# Minibinder variants against a DUF1033 domain-containing protein

The target was a DUF1033 domain-containing protein from Bacillales.

Target sequence: MYTIIYMKADYEPWWKFEGWEAFIQTNETFETEEQFESALQTKLQHFRLTYDNEETKEGGFWAFWSEDESVFCEACDDDVQIYHGIIALKSEK

Starting binder: VPRPKPHSGRYSRRDLSPAARRILKDFYRRLLKLAAQYRKGEFADYDDFLAAMERELAASAAEIRALLAGDPELGDYGVDQAWDIRDRVLAR

Computed backbone of the complex, before any changes:
């Protein structure tokens, strides 16, 4: 089984801090690698057209953001960047 | 605080318990607060800011080591993740 997760949080998806699951916006599953790769490339292309900034990390992580999209973090006493995260998982579950 | 050298690619964040991931989250938030304080001129100089960052890193590394005392190699990975967080906050 192959999975693509989109999450929206005030940190990049590769941190997976405690409670990160609450920020999942979509969770899509695919039976074949071909379907998964096609869907992944389509989603990445769309996000690349939508957001000016992108960072990747090994293990199937992408972070996209616009510098003007932020939220106040009381624990930080400052605004923090909002990230649109894509996670790609190849799982047997 | 010495930076450990875990085997690249052997571990991922999924290998860390929720408690370890909470330590890293709290550390991240504390570093963001320190960075905001520095931008507001609340440190005498950059060296004082870096010293505060180092104190937070040392505290979080000690918590990670204590939590993962039974698995020192995973503990190394957790502390390396704290260093990675510190580096990314400083790069901003």
């Amino acid at each position: 089984m192959y999975t693509i997760i989109y999450m929206k949080a005030d940190y990049e998806p590769w941190w997976k801090f405690e409670g990160w699951e609450a920020f999942i916006q979509t969770n899509e599953t695919f039976e074949t690698e071909e379907q998964f790769e096609s869907a992944l490339q389509t989603k990445l292309q769309h996000f690349r057209l939508t957001y000016d900034n992108e960072e990747t990390k090994e293990g199937g992580f992408w972070a996209f953001w616009s510098e003007d999209e932020s939220v106040f973090c009381e624990a930080c006493d400052d605004d923090v960047q909002i990230y649109h995260g894509i996670i790609a998982l190849k799982s047997e579950k | 605080v010495p930076r450990p050298k875990p085997h690249s690619g052997r571990y991922s964040r999924r290998d860390l318990s929720p408690a370890a991931r909470r330590i890293l989250k709290d550390f991240y938030r504390r570093l963001l607060k320190l960075a905001a304080q520095y931008r507001k001129g609340e440190f005498a100089d950059y060296d004082d800011f870096l010293a505060a960052m180092e104190r937070e890193l040392a505290a979080s590394a000690a918590e990670i080591r204590a939590l993962l005392a039974g698995d020192p190699e995973l503990g190394d990975y957790g502390v390396d993740q704290a260093w990675d967080i510190r580096d990314r906050v400083l790069a901003r």

The structures and outcomes described here are all computed predictions, and none was checked by experiment.

## 1. Arginine 13 to tyrosine

Arg13, in a binder loop, lay against the target's Trp14 and Trp15 and hydrogen-bonded to the Trp14 backbone. For this binder, mutating it to tyrosine was predicted to be binding-neutral. The ring settled against target Lys16 and Trp20 instead, perhaps trading one set of contacts for another of similar worth. The starting sequence remained the working design.

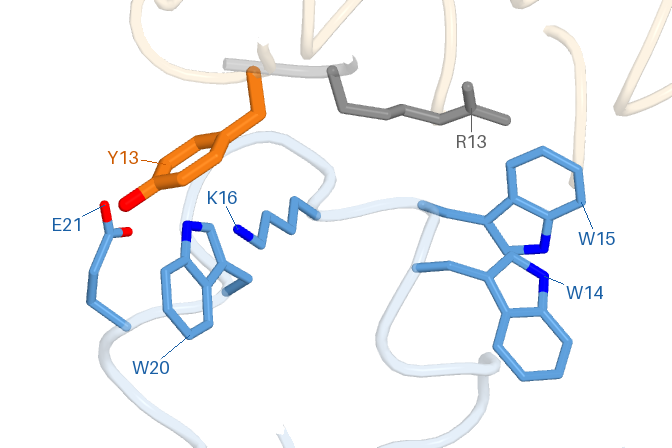
Arginine 13 to tyrosine, with the old side chain in gray, the new one in orange, and target residues including Trp14, Trp15, Lys16 and Trp20 in blue. The close-ups each come from a single predicted structure, whose polar contacts are dashed; the text goes by what most predictions agree on, which may be fewer bonds.

## 2. Aspartate 84 to glutamate

Asp84, on the binder's third helix, rested against target Trp15. Lengthening it to glutamate was expected to leave binding about the same. Glu84 kept that contact and reached target Lys57, but salt bridges often barely repay the cost of shedding water, which may have applied here. Aspartate stayed.

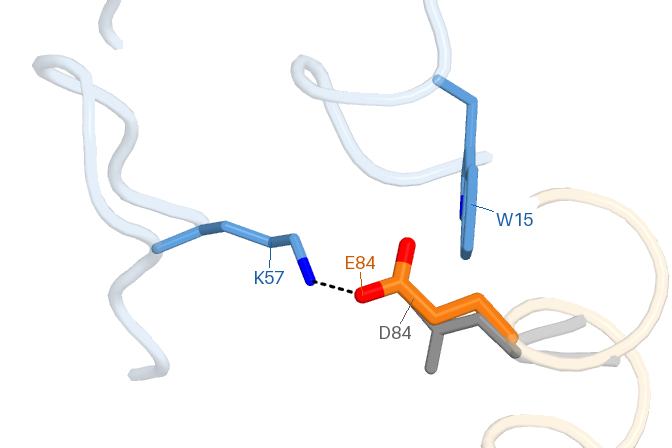
Aspartate 84 to glutamate, beside target Trp15 and Lys57.

## 3. Lysine 40 to asparagine

Lys40, on the binder's first helix, formed a salt bridge with target Asp77 and a hydrogen bond to its backbone. Asparagine here gave a far poorer predicted binder than the working design and was dropped. The variant could not be placed reliably on the target, leaving the cause uncertain. Beyond any lost contacts, asparagine's poor fit to helices may have mattered.

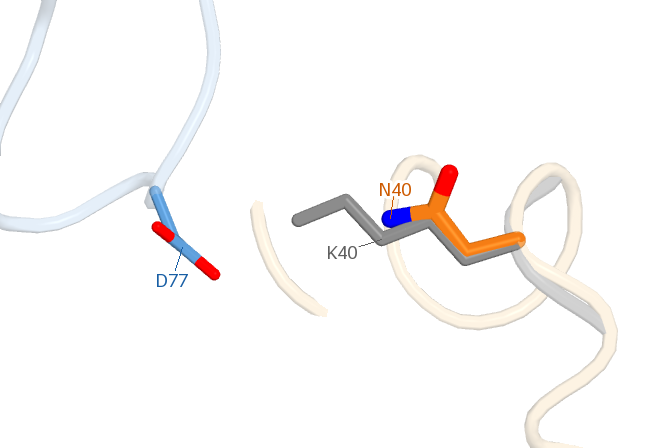
Lysine 40 to asparagine near target Asp77, with the variant superimposed on the earlier design's pose.

## 4. Arginine 14 to aspartate

Arg14, in the binder loop, had no consistent contact with the target. Mutating it to aspartate made the design bind better in the model. Asp14 formed a salt bridge with target Lys16, and elsewhere binder Lys33 came against target Asp77. Reversing the charge probably gave Lys16 a complementary partner, and the variant became the working design.

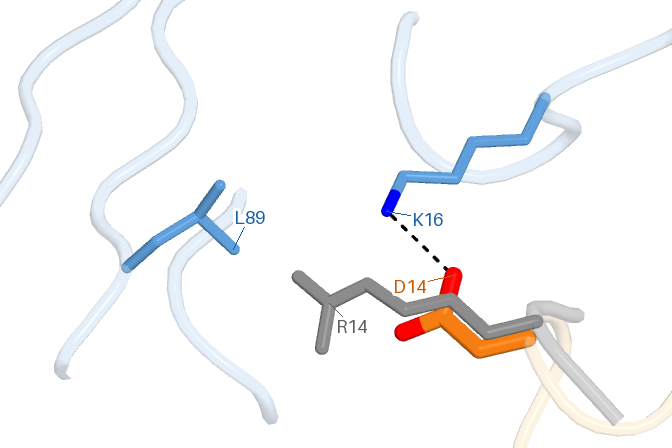
Arginine 14 to aspartate, with target Lys16 and Leu89.

## 5. Leucine 24 to asparagine

Leu24, on the binder's first helix, sat against target Phe17. Asparagine at this position was predicted to hinder binding severely. No dependable bound arrangement emerged, but a polar amide would plausibly be a poor substitute for leucine's hydrocarbon against a phenyl ring, and it might also have weakened the helix. Leucine was retained.

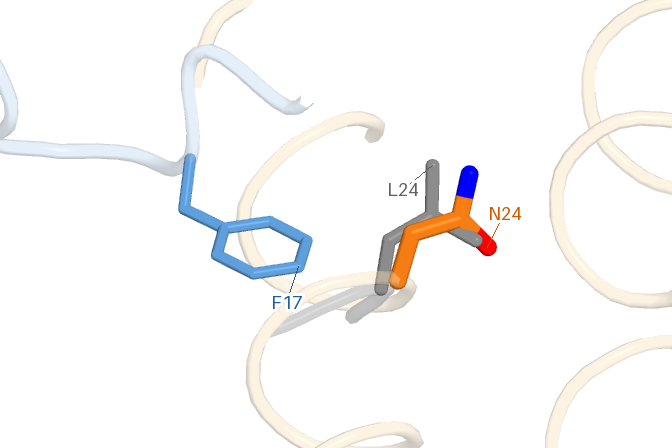
Leucine 24 to asparagine near target Phe17, with the variant overlaid on the earlier design's pose.

## 6. Isoleucine 85 to phenylalanine

From the binder's third helix, Ile85 touched target Trp15 and Phe17. Introducing phenylalanine was expected to make binding much weaker, and the model found no convincing placement for the variant. Since both side chains are hydrophobic, shape was the likelier problem, with the rigid ring perhaps too large for the space. Isoleucine stayed.

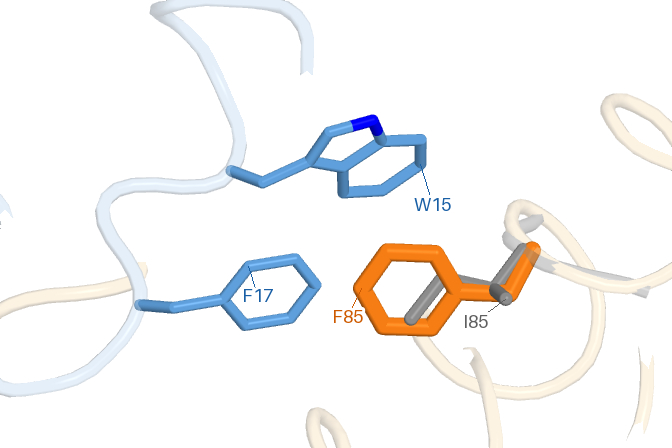
Isoleucine 85 to phenylalanine, with target Trp15 and Phe17.

## 7. Arginine 21 to phenylalanine

Arg21, on the binder's first helix, lay along target Phe17 and Glu18. With phenylalanine there, predicted binding fell far below that of the working design, and the bound geometry was uncertain. Arginine, which was kept, may have suited this spot by offering both an aliphatic stem for the ring and a positive tip near the glutamate.

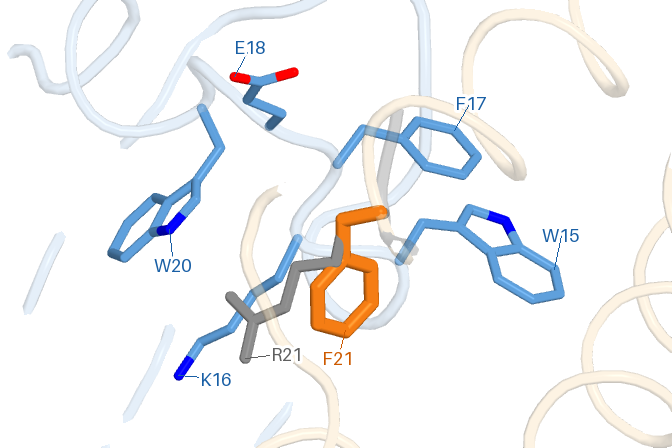
Arginine 21 to phenylalanine, among target residues including Lys16, Phe17 and Glu18.

## 8. Arginine 13 to methionine

Binder Arg13 still touched target Trp14 and Trp15 and bonded to the Trp14 backbone, while also sitting near the positive charge of target Lys57. Methionine made the design bind far better in the prediction. Met13 kept only the Trp15 contact, and its neighbor Asp14 now nestled against target Lys16. Relief of charge repulsion and a flexible, nonpolar fit against the indole probably outweighed the lost hydrogen bond. Met13 joined Asp14 in the working design.

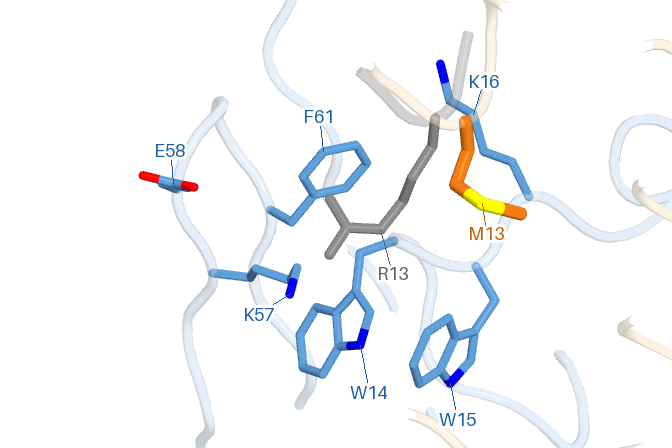
Arginine 13 to methionine, with target residues including Trp14, Trp15, Lys16 and Lys57.

## 9. Methionine 13 to tryptophan

The binder's new Met13 leaned on target Trp15. Replacing it with tryptophan hindered computed binding greatly. Trp13 touched target Trp15, Lys16 and Phe17 and hydrogen-bonded to the Trp15 and Lys16 backbone, but binder Asp14 lost its packing against Lys16. The bulky ring may have won its contacts by disturbing the loop's fit. Methionine was kept.

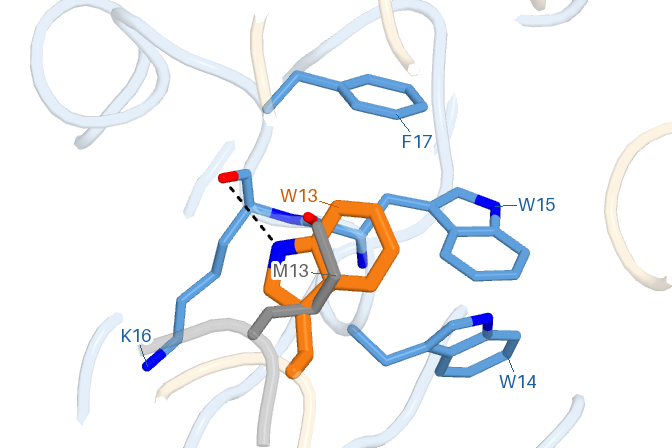
Methionine 13 to tryptophan, alongside target Trp14, Trp15, Lys16 and Phe17.

## 10. Aspartate 14 to tyrosine

Binder Asp14 both rested against target Lys16 and paired with its charge. Putting tyrosine there was expected to weaken binding greatly. Tyr14 still touched the lysine and hydrogen-bonded to it, but a neutral side chain apparently could not stand in for the salt bridge. The mutation was discarded.

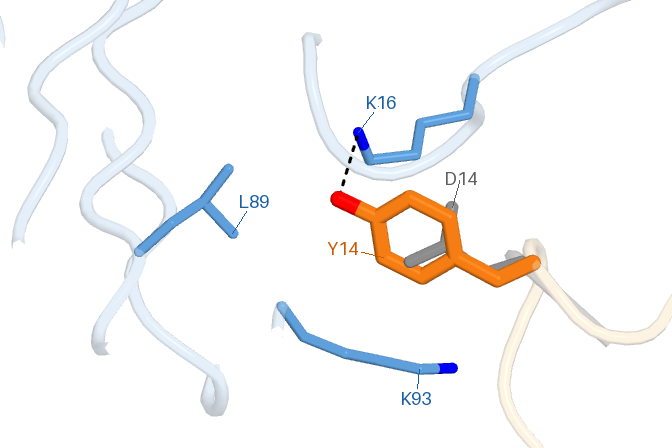
Aspartate 14 to tyrosine, with target Lys16, Leu89 and Lys93.

## 11. Aspartate 14 to glutamate

The same binder aspartate, paired with target Lys16, was next changed to glutamate. This variant was predicted to be on par with the working design. Glu14 preserved the packing and the salt bridge, and binder Met13 additionally reached target Phe17. Charge seemed to matter more than length, and Asp14 stayed.

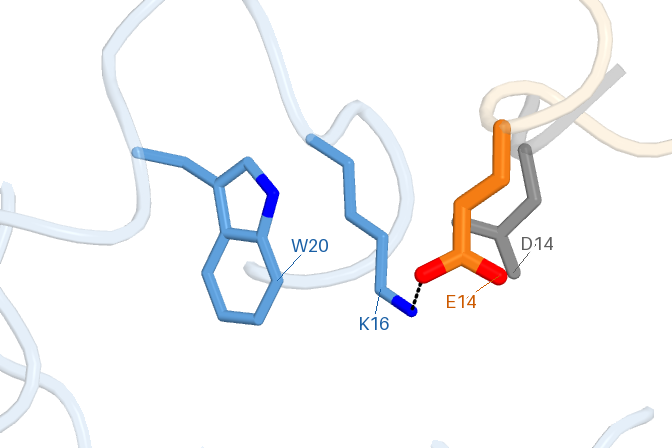
Aspartate 14 to glutamate, beside target Lys16 and Trp20.

## 12. Leucine 32 to tyrosine

Leu32, on the binder's first helix, contacted target Cys76. With tyrosine in its place, the design bound much as before in the model. Tyr32 held the same contact, while binder Tyr28 picked up target Trp15. The site appeared to have room for a ring without rewarding it, so leucine remained.

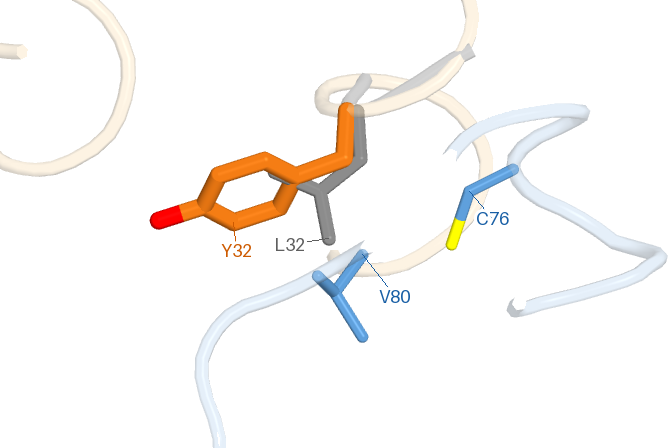
Leucine 32 to tyrosine, with target Cys76 and Val80.

## 13. Aspartate 84 to lysine

In the working design, binder Asp84 touched target Trp15 and by now formed a salt bridge with target Lys57. Mutation to lysine was computed to be binding-neutral. Lys84 lost the bridge but stayed on Trp15, and binder Lys25 gained a salt bridge to target Glu18 and a hydrogen bond to its backbone. Taken with the glutamate variant, this suggested that charge at position 84 mattered little. The mutation was not adopted.

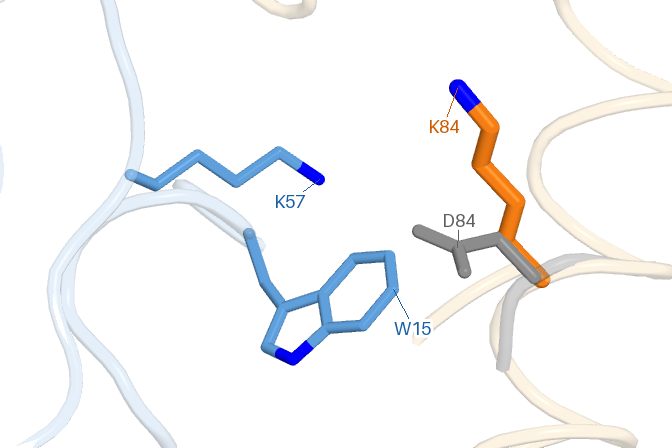
Aspartate 84 to lysine, beside target Trp15 and Lys57.

## 14. Lysine 33 to leucine

Lys33, on the binder's first helix, lay across target Cys76 and Asp77. Introducing leucine was expected to make no real difference to binding. Leu33 touched only Cys76, which suggested that neither the positive charge nor the reach to Asp77 was needed here. The working design kept lysine.

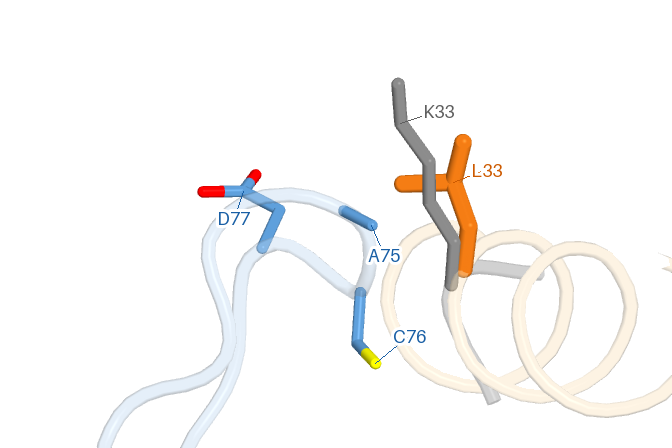
Lysine 33 to leucine, with target Ala75, Cys76 and Asp77.

## 15. Aspartate 14 to phenylalanine

Binder Asp14, the salt-bridge partner of target Lys16, was mutated to phenylalanine. The result was a much poorer predicted binder than the working design. Phe14 lay against target Lys16 and Trp20, but as with tyrosine, aromatic contact did not seem to compensate for the missing negative charge. Aspartate was retained.

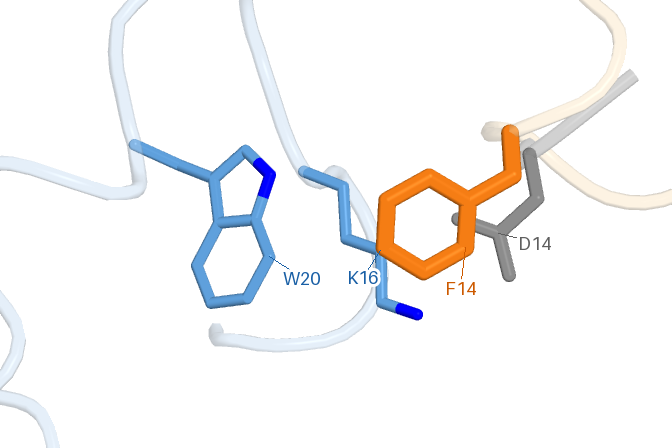
Aspartate 14 to phenylalanine, near target Lys16 and Trp20.

## 16. Lysine 33 to arginine

Binder Lys33, against target Cys76 and Asp77, was this time changed to arginine. The modelled design bound the target about as well as before. Arg33 kept the Cys76 contact and exchanged the one with Asp77 for a hydrogen bond to the backbone of target Ala75. Covering Cys76, as lysine, leucine and arginine all did, may have been enough. Lysine again stayed.

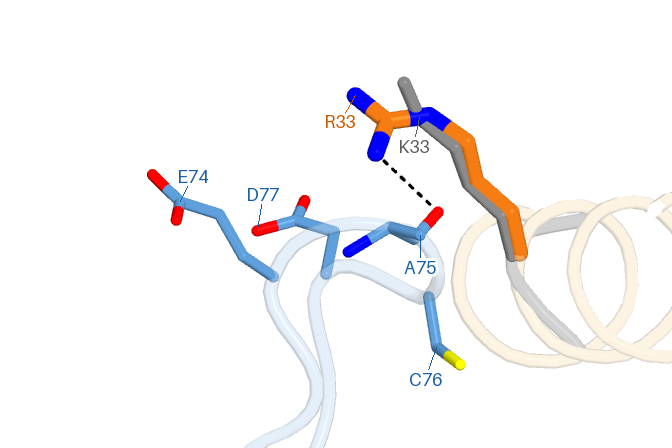
Lysine 33 to arginine, alongside target Glu74, Ala75, Cys76 and Asp77.

## 17. Arginine 88 to serine

Arg88, on the binder's third helix, formed a salt bridge with target Glu55. For this binder, serine was predicted to help binding. Ser88 only grazed target Glu12 and Trp15, while binder Leu32 gained contact with target Val80. Serine's own contacts did not explain the gain. Arg88 had been near target Lys57 in the starting design, so removing its charge or bulk may have let the binder settle better. Ser88 was carried forward.

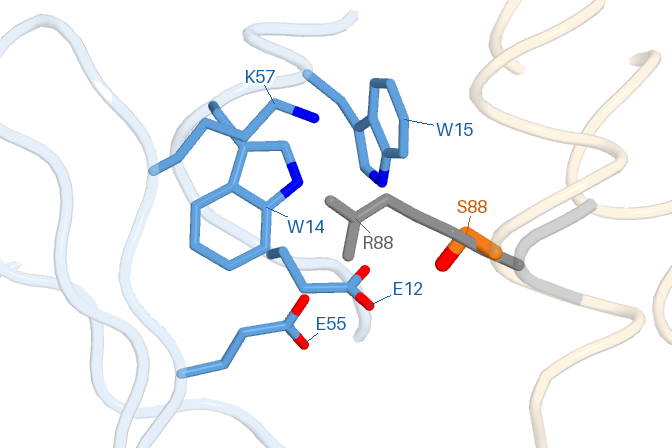
Arginine 88 to serine, with target residues including Glu12, Trp15, Glu55 and Lys57.

## 18. Proline 18 to valine

Pro18, early in the binder's first helix, just brushed target Glu18. Swapping in valine was expected to leave binding essentially unchanged. Val18 met that glutamate more fully, and binder Lys25 gained a salt bridge to it and a hydrogen bond to its backbone. These additions apparently brought little net benefit, and proline was kept.

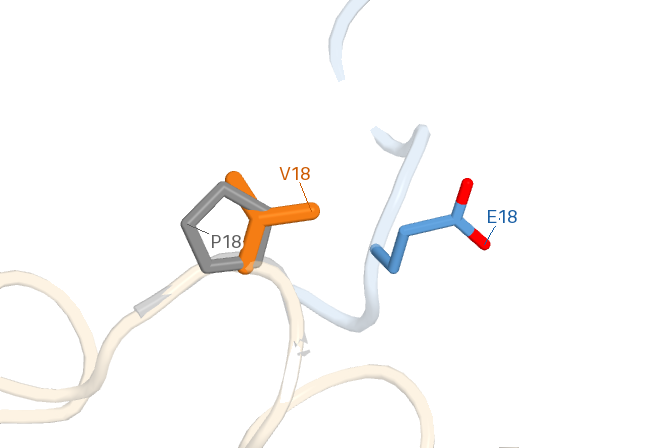
Proline 18 to valine, beside target Glu18.

## 19. Lysine 40 to valine

Binder Lys40 still held target Asp77 through a salt bridge and a backbone hydrogen bond. Valine there gave predicted binding on par with the working design. Val40 made no persistent target contact, so the lysine's bonds appeared dispensable, at least in this background. The earlier loss with asparagine might have reflected that particular residue or the weaker design it entered; the contacts did not settle which. Lysine remained.

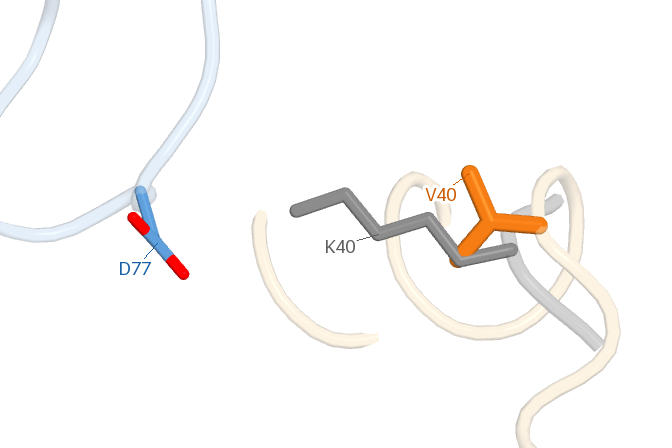
Lysine 40 to valine, near target Asp77.

## The final design and what the target favors

The best design combined arginine 13 to methionine, arginine 14 to aspartate and arginine 88 to serine. It was predicted to bind far better than the start, with a confidently modelled interface.

Final binder: VPRPKPHSGRYSMDDLSPAARRILKDFYRRLLKLAAQYRKGEFADYDDFLAAMERELAASAAEIRALLAGDPELGDYGVDQAWDIRDSVLAR

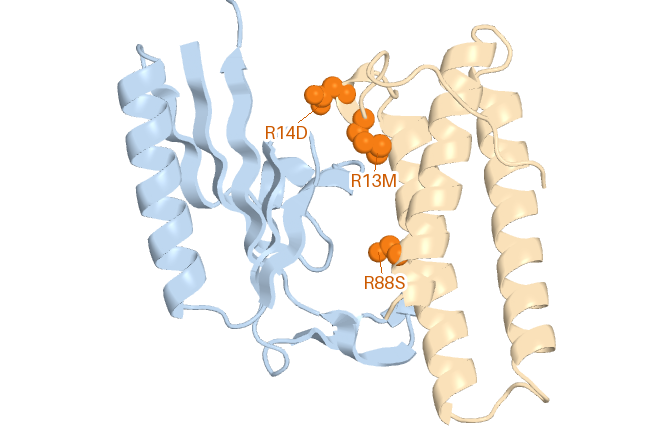
The whole final complex, with the target in pale blue, the binder in pale orange, and side chains that differ from the start as orange spheres.

The predictions favored nonpolar cover for the target's Trp15 and Phe17, supplied by binder Met13, Leu24 and Ile85, together with an acidic residue at binder position 14 facing target Lys16. They also favored arginine at binder position 21, along target Phe17 and Glu18, and serine over arginine at 88.

The binder's first helix carried much of the remaining interface. Its Tyr28 lay against target Tyr11 and Phe17, while its Arg22, Arg29 and Arg39 paired with target Glu18, Asp10 and Asp78, respectively, though none of these positions was varied. Binder positions 18, 32, 33 and 84 tolerated the substitutions tried, and 40 accepted valine.

The changes to avoid in the binder, by these predictions, were aromatic rings at 14, 21 and 85, tryptophan at 13, and asparagine at helical positions 24 and 40. Overall, a suitable shape against the target's aromatic residues and a negative charge beside its Lys16 appeared to count for more than simply adding contacts.